# Side-chain replacements in a minibinder for a plasmid stabilization protein

The target was a plasmid stabilization protein from Bacteroidota.

Target sequence: MALKIKWSKYADQNFDRILGYLEAEWGEIVTRAFVRRTYEFLDLLAEFPEIGSVENQEKQIRGFVLVKHVTVFYICKDDSIILLNFYDNRQKPSQRKK

Starting binder: EYRAEIRIYSDRRHRLFVQVFEDGNGDFTVRVYDEDDNLVATKIITVDNGFSRIASIVLDGDRTYRLVVRPDEPSGDPFEVILHLVRDPNQ

Predicted complex (target, then binder):
């Protein structure tokens, strides 16, 4: 049975912010490609929860470079995966929260 | 081209995930060879505006492999390879 993917409010908000940026700067085709890549990754993540690298050992937060400029951060629970953030590295580092 | 050696110390089957990133567009061929130089996997990764597919390769445990990633049209432009090696959860 595949693990459930749960979205934190912060991850959901930042995902929407990235979509807005991509559509404004690169148009609909690139934006739809990003959405497709995201859901393809989530299917892979549900099967291989440990695919991301451990970025915080105390909190067991894992990261995976989704596309060149965007990294998704998540944690694994017993039967679910919680997406914590989508980070766009074209933003200032001081605006990043984990 | 990118080259790496992958030593799997565990006797369990593993999955190797390969990502390629570059600024431009292009196709990349991933080849994996065993210790006897037999080709055991070939995958093509298309990079389009920073969106690359993730290649998945099944590797037997307790083995050493060589990985080569080459652009299909060499231009000398830099690219980045990210590898993820995980135990196959279905074993």
């Amino acid at each position: 049975m595949a693990l459930k993917i749960k979205w934190s409010k912060y991850a959901d908000q930042n995902f929407d912010r990235i979509l807005g940026y991509l559509e404004a700067e690169w148009g609909e085709i690139v934006t739809r490609a990003f959405v497709r890549r995201t859901y393809e990754f989530l299917d892979l993540l549900a099967e291989f929860p440990e695919i991301g690298s451990v970025e915080n050992q105390e909190k067991q937060i894992r990261g995976f470079v989704l596309v060149k400029h965007v990294t998704v951060f998540y944690i694994c629970k017993d039967d679910s995966i919680i997406l914590l953030n989508f980070y766009d590295n074209r933003q200032k580092p001081s605006q990043r929260k984990k | 081209e990118y080259r790496a050696e992958i030593r799997i110390y565990s006797d369990r089957r593993h999955r190797l995930f390969v990502q390629v990133f570059e600024d431009g567009n292009g196709d990349f061929t991933v080849r994996v060879y065993d210790e006897d130089d037999n080709l055991v996997a070939t995958k093509i990764i298309t990079v389009d505006n920073g969106f690359s597919r993730i290649a998945s390769i099944v590797l037997d445990g307790d083995r050493t492999y060589r990985l080569v990633v080459r652009p299909d049209e060499p231009s000398g432009d830099p690219f980045e390879v990210i590898l993820h090696l995980v135990r196959d959860p279905n074993q």

All structures were computed models, and all binding outcomes were predicted from them rather than measured.

## R12D and V58A

The first candidate combined R12D, in a binder loop, with V58A, on strand 5, and was predicted to improve binding. Neither position touched the target consistently before or after, so contacts offered no explanation. Both replacements were carried forward.

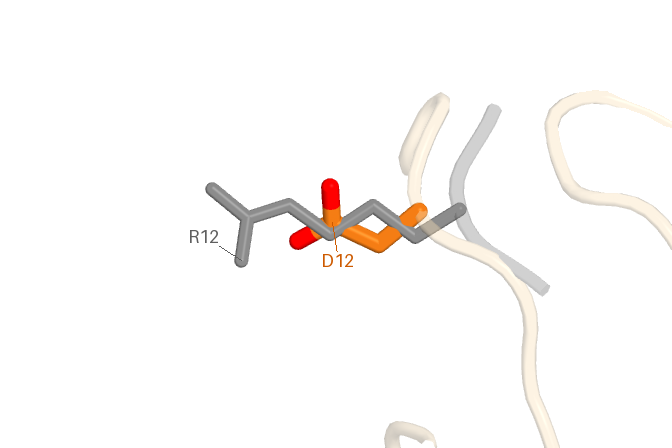
Binder replacement R12D, with the old side chain gray and the new one orange; target residues, blue in close-ups, were too distant to draw. The close-ups each come from a single predicted structure, whose polar contacts are dashed; some don't hold up in repeat predictions, and the text doesn't count them.

## Q19R

Q19R, on the binder's strand 2, came out behind the best design so far in the prediction. Glutamine had rested against target F64 and hydrogen-bonded to the backbone of target V65. Arginine did both and also bonded to the backbone of target L66, while binder I82 lost touch with target V65. An added hydrogen bond was thus no guarantee of progress, and glutamine stayed.

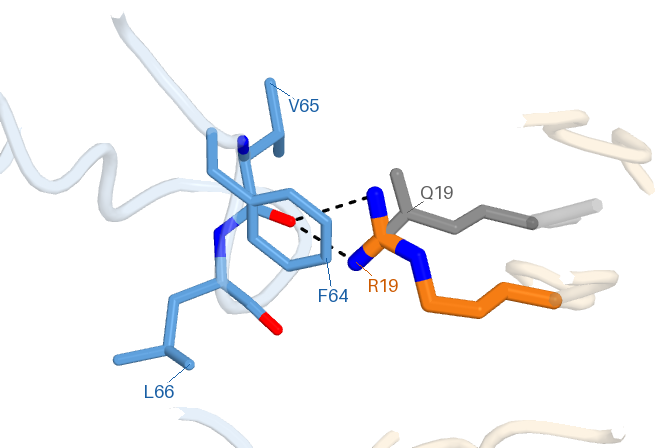
Binder Q19R beside target F64, V65 and L66.

## I82R

On strand 7, I82R was predicted to stabilize the complex and was kept. Arginine lay against target V65 as isoleucine had, something the hydrocarbon part of its side chain allows. Elsewhere, binder I54 reached target L44, and binder D88 took over from P89 against target F48. These shifts left the cause of the gain unclear.

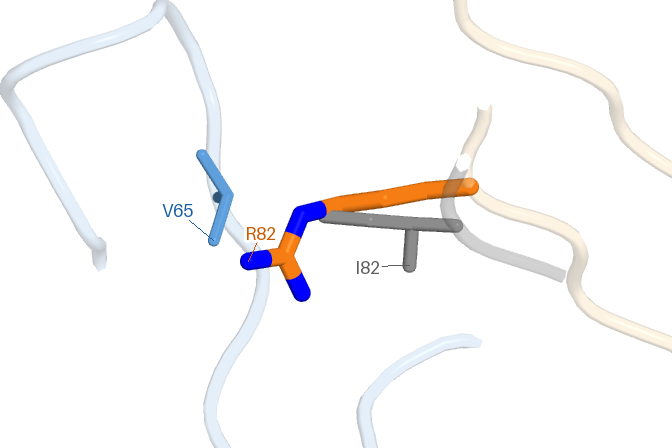
Binder I82R with target V65.

## F21R and R87K

Pairing F21R on strand 2 with R87K on strand 7 was computed to be strongly unfavorable. Binder F21 had covered target V65, V67 and K68, whereas binder R87 only grazed target F48. The new complex could not be modelled reliably. Placing a positive charge beside valines and a lysine was the likelier problem, though the replacements were not separated.

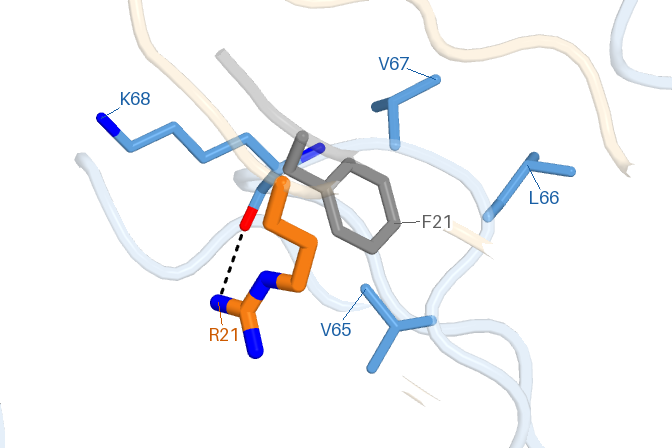
Binder F21R near target V65, L66, V67 and K68.

## Q19L

Q19L was predicted to impair binding severely. Leucine still met target F64, but it has no amide, and the hydrogen bond to the backbone of target V65 disappeared. So did a salt bridge from binder R53 to target E40. Nonpolar contact alone apparently did not satisfy this stretch of target backbone.

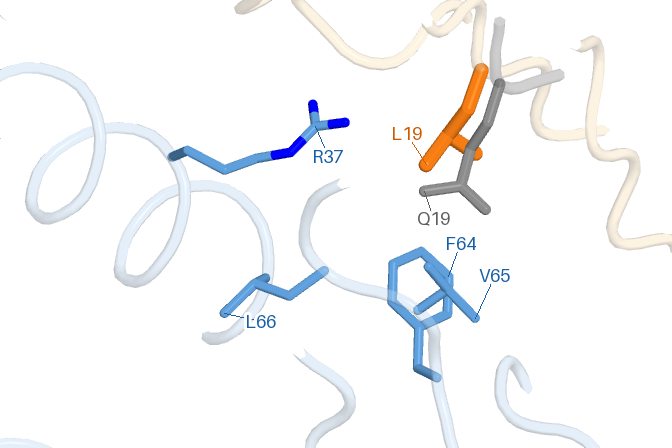
Binder Q19L with target R37, F64, V65 and L66.

## Q19N and F21A

The candidate carrying Q19N and F21A came out far behind in the prediction. The shorter asparagine kept the bond to the backbone of target V65 and added one to target R37, but no longer reached target F64. Alanine gave up phenylalanine's contacts with target V65, V67 and K68. Lost packing at either position could have been responsible.

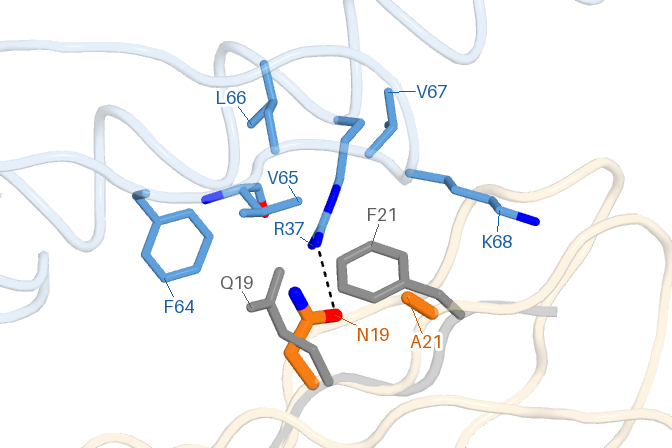
Binder Q19N and F21A with target R37 and F64 through K68.

## H84F and V86Q

Together, H84F and V86Q on strand 7 left predicted binding about unchanged and were not adopted. Phenylalanine preserved histidine's packing against target I51 and F64, without its hydrogen bond to the I51 backbone. Glutamine held valine's contact with target F48 and added target I51. The histidine's bond was perhaps dispensable, or its loss was offset.

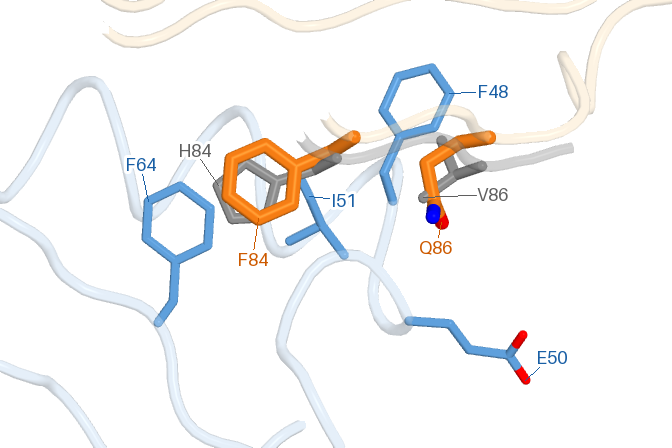
Binder H84F and V86Q among target F48, E50, I51 and F64.

## F17N

F17N, on strand 2, was predicted to destabilize the complex greatly. The phenylalanine ring had sat against a hydrophobic patch formed by target L44, F48 and I51. With asparagine, no trustworthy arrangement of the partners emerged. A small polar amide was presumably a poor cover for that surface.

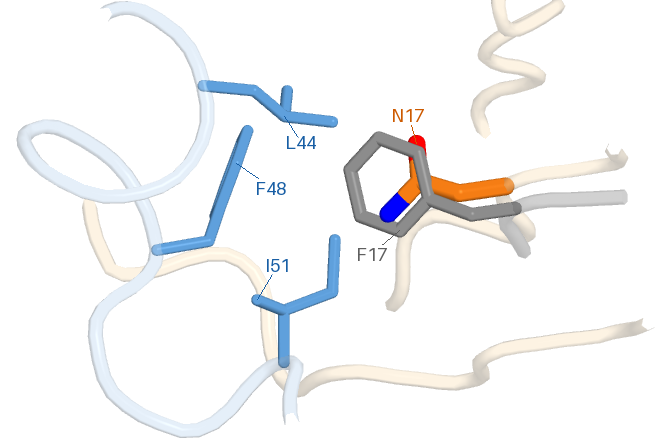
Binder F17N facing target L44, F48 and I51.

## R15P and F21M

R15P with F21M, both on strand 2, was computed to be unfavorable. Proline retained the contact with target F48, and methionine touched target V65 and V67 but not K68. Binder H84 also lost its bond to the backbone of target I51. Proline lacks a backbone NH and may have disturbed the strand, but this candidate alone could not establish that.

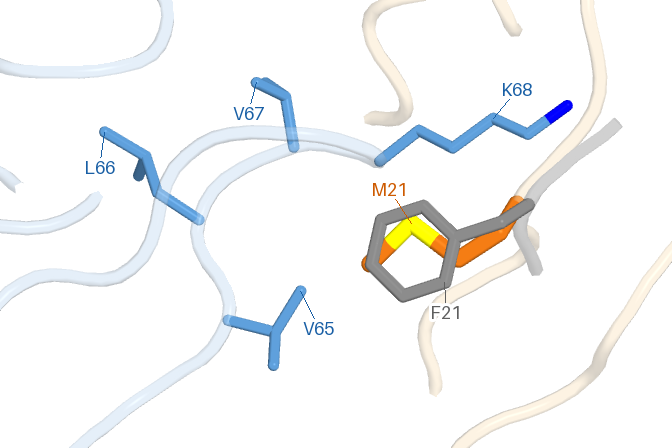
Binder F21M beside target V65, L66, V67 and K68.

## F21M and R87E

Combined with R87E, F21M came out about level with the best design so far in the prediction, and the pair was not retained. Methionine again covered target V65 and V67 without K68, while glutamate lost arginine's faint contact with target F48. Methionine therefore seemed tolerable, which pointed toward proline as the earlier liability.

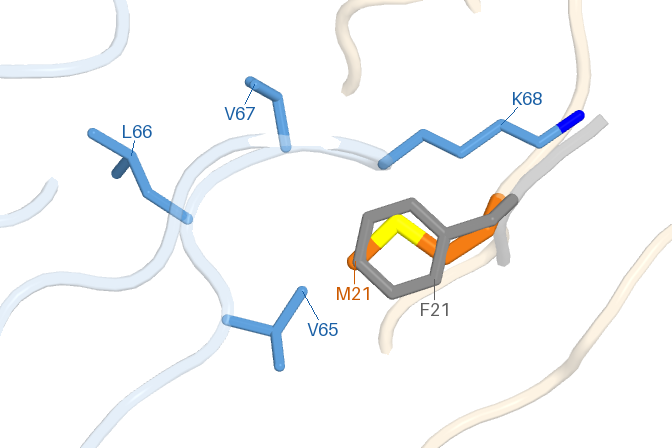
Binder F21M with target residues V65 through K68.

## F21L and R82I

F21L together with the reversal R82I was predicted to impair binding. Leucine touched target V65 and K68 but missed V67, and isoleucine met target V65 as arginine had. Because this candidate undid an earlier gain, the setback could not be assigned to leucine.

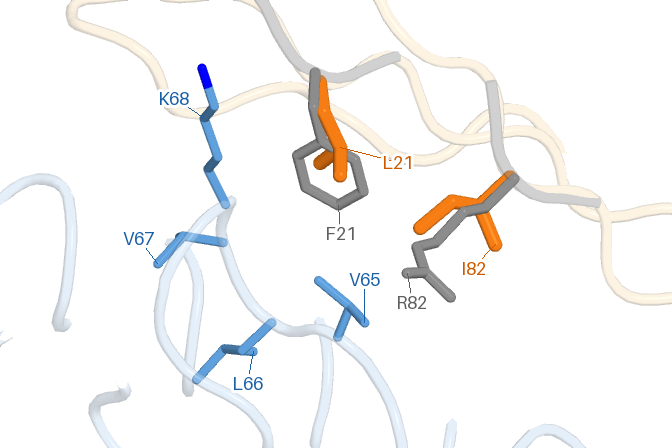
Binder F21L and R82I near target V65, L66, V67 and K68.

## N49E and R82A

The loop replacement N49E, paired with R82A, was computed to be roughly neutral and was not kept. Binder position 49 lost its contact with target V30, and position 82 its contact with target V65. Neither contact looked essential, so the earlier benefit of I82R may not have required arginine specifically.

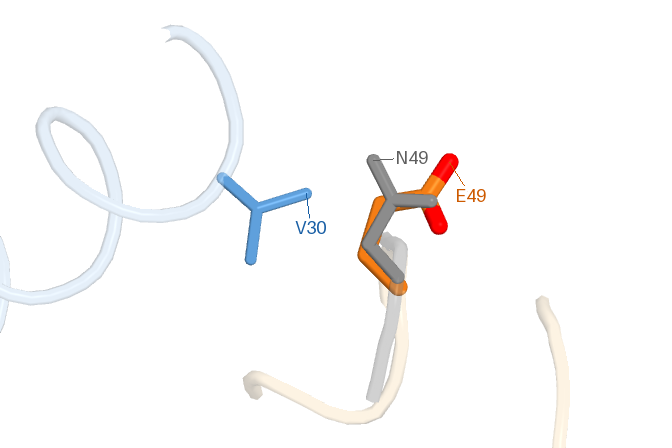
Binder N49E with target V30.

## R15W and F21W

Introducing tryptophans through R15W and F21W was predicted to destabilize the complex. The new rings met the same target residues as their predecessors: F48 for binder position 15, and V65, V67 and K68 for position 21. The extra bulk found no new partners and may have fitted less comfortably at either site.

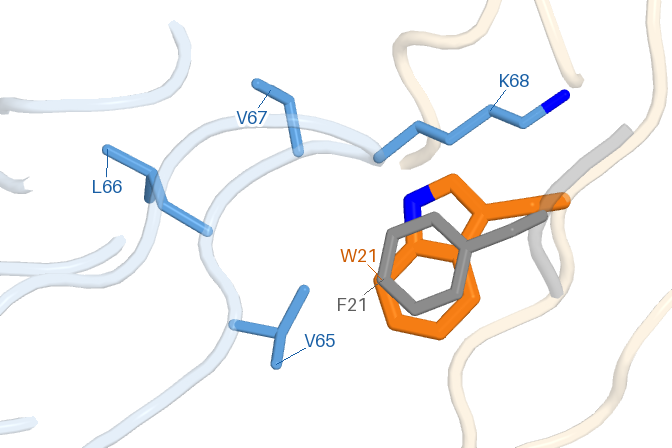
Binder F21W beside target V65, L66, V67 and K68.

## F21M and N49Y

F21M with N49Y came out ahead in the prediction and became the best design so far. Methionine again kept target V65 and V67 while releasing K68. Where asparagine had touched only target V30, tyrosine spread across I29, V30 and A33 on a target helix. Since F21M had brought no gain in other pairings, the broad ring on this nonpolar surface was the more plausible contributor.

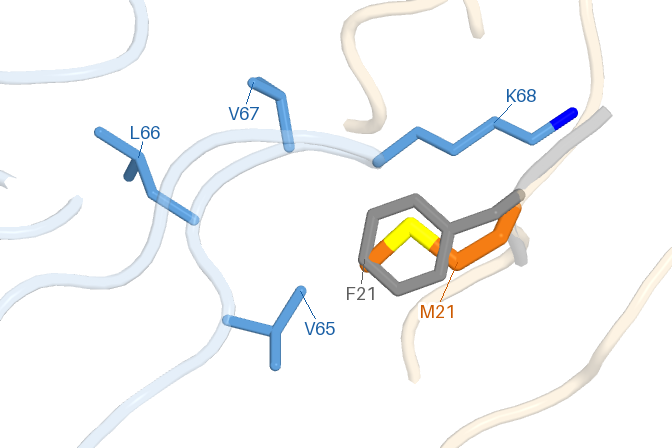
Binder F21M shown with target V65, L66, V67 and K68.

## R15Y and F17L

The strand 2 pair R15Y and F17L was computed to be unfavorable. Tyrosine maintained arginine's contact with target F48. Leucine kept target F48 and I51 but fell short of L44. Binder position 17 thus seemed to need reach as well as hydrophobicity, although tyrosine could have shared in the cost.

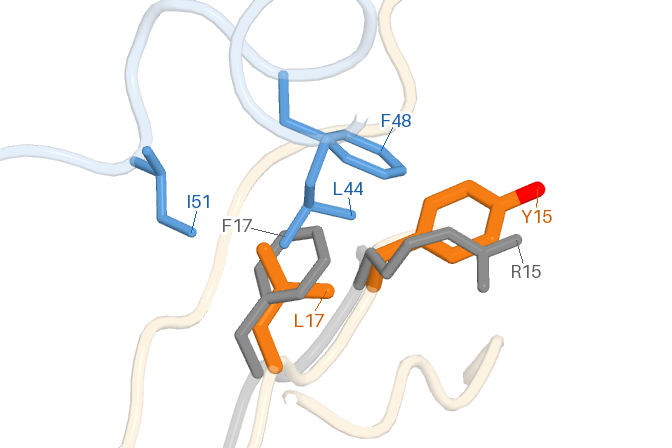
Binder R15Y and F17L with target L44, F48 and I51.

## R53Q and L83A

R53Q in a loop and L83A on strand 7 were predicted to improve binding, and both were kept. Binder R53 had formed a salt bridge with target E40 but also sat near the positive target R37. Neutral glutamine gave up the bridge and still leaned on R37. Relief from repulsion may have outweighed the lost attraction. Binder position 83 made no lasting target contact in either form, though an indirect effect remained possible.

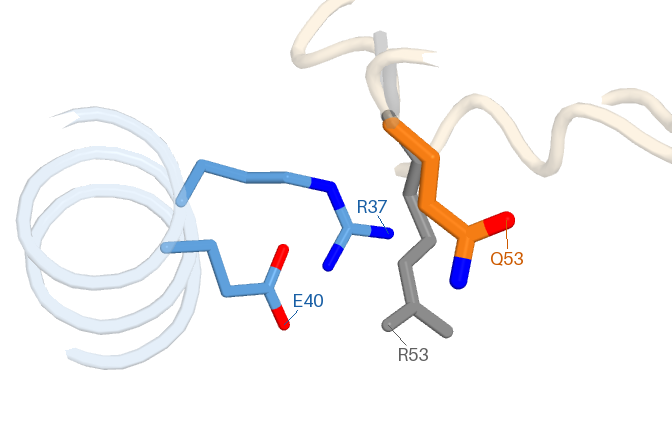
Binder R53Q near target R37 and E40.

## R15A and Q19I

R15A with Q19I fell far behind the best design so far in the prediction. Alanine still touched target F48, and isoleucine target F64, but the hydrogen bond to the backbone of target V65 was gone. Binder loop contacts around target R37 also rearranged. The resemblance to Q19L suggested that losing the amide was the main cost.

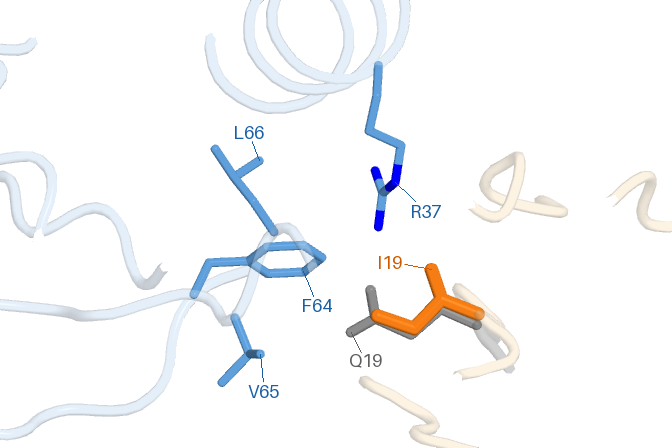
Binder Q19I with target R37, F64, V65 and L66.

## What the predictions favored

The best design overall carried R12D, F21M, N49Y, R53Q, V58A, I82R and L83A. It came out far ahead of the starting binder in the prediction, with a confidently modelled interface.

Final sequence: EYRAEIRIYSDDRHRLFVQVMEDGNGDFTVRVYDEDDNLVATKIITVDYGFSQIASIALDGDRTYRLVVRPDEPSGDPFEVRAHLVRDPNQ

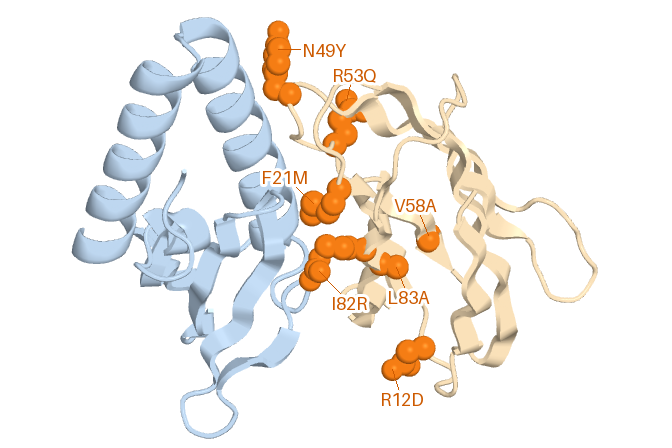
The whole final complex, with the target pale blue, the binder pale orange and side chains that differ from the start as orange spheres.

The predictions favored an interface built on the binder's strand 2. That meant phenylalanine at 17 to span target L44, F48 and I51, glutamine at 19 to both touch target F64 and bond to the V65 backbone, and methionine or phenylalanine at 21 to cover target V65 and V67.

In the binder's loop, the unchanged F51 and I54 supplied further hydrophobic packing. Judging from paired replacements, the predictions also favored tyrosine at 49 against target I29, V30 and A33, and a neutral side chain at 53 beside target R37. On strand 7, arginine was preferred to isoleucine at 82.

The choices to avoid, as computed, were a small polar residue at binder position 17 and a purely nonpolar residue or arginine at 19. With less certainty, because they were tested only in pairs, the predictions also argued against proline at 15, leucine at 17, and a positively charged, tiny or very bulky side chain at 21.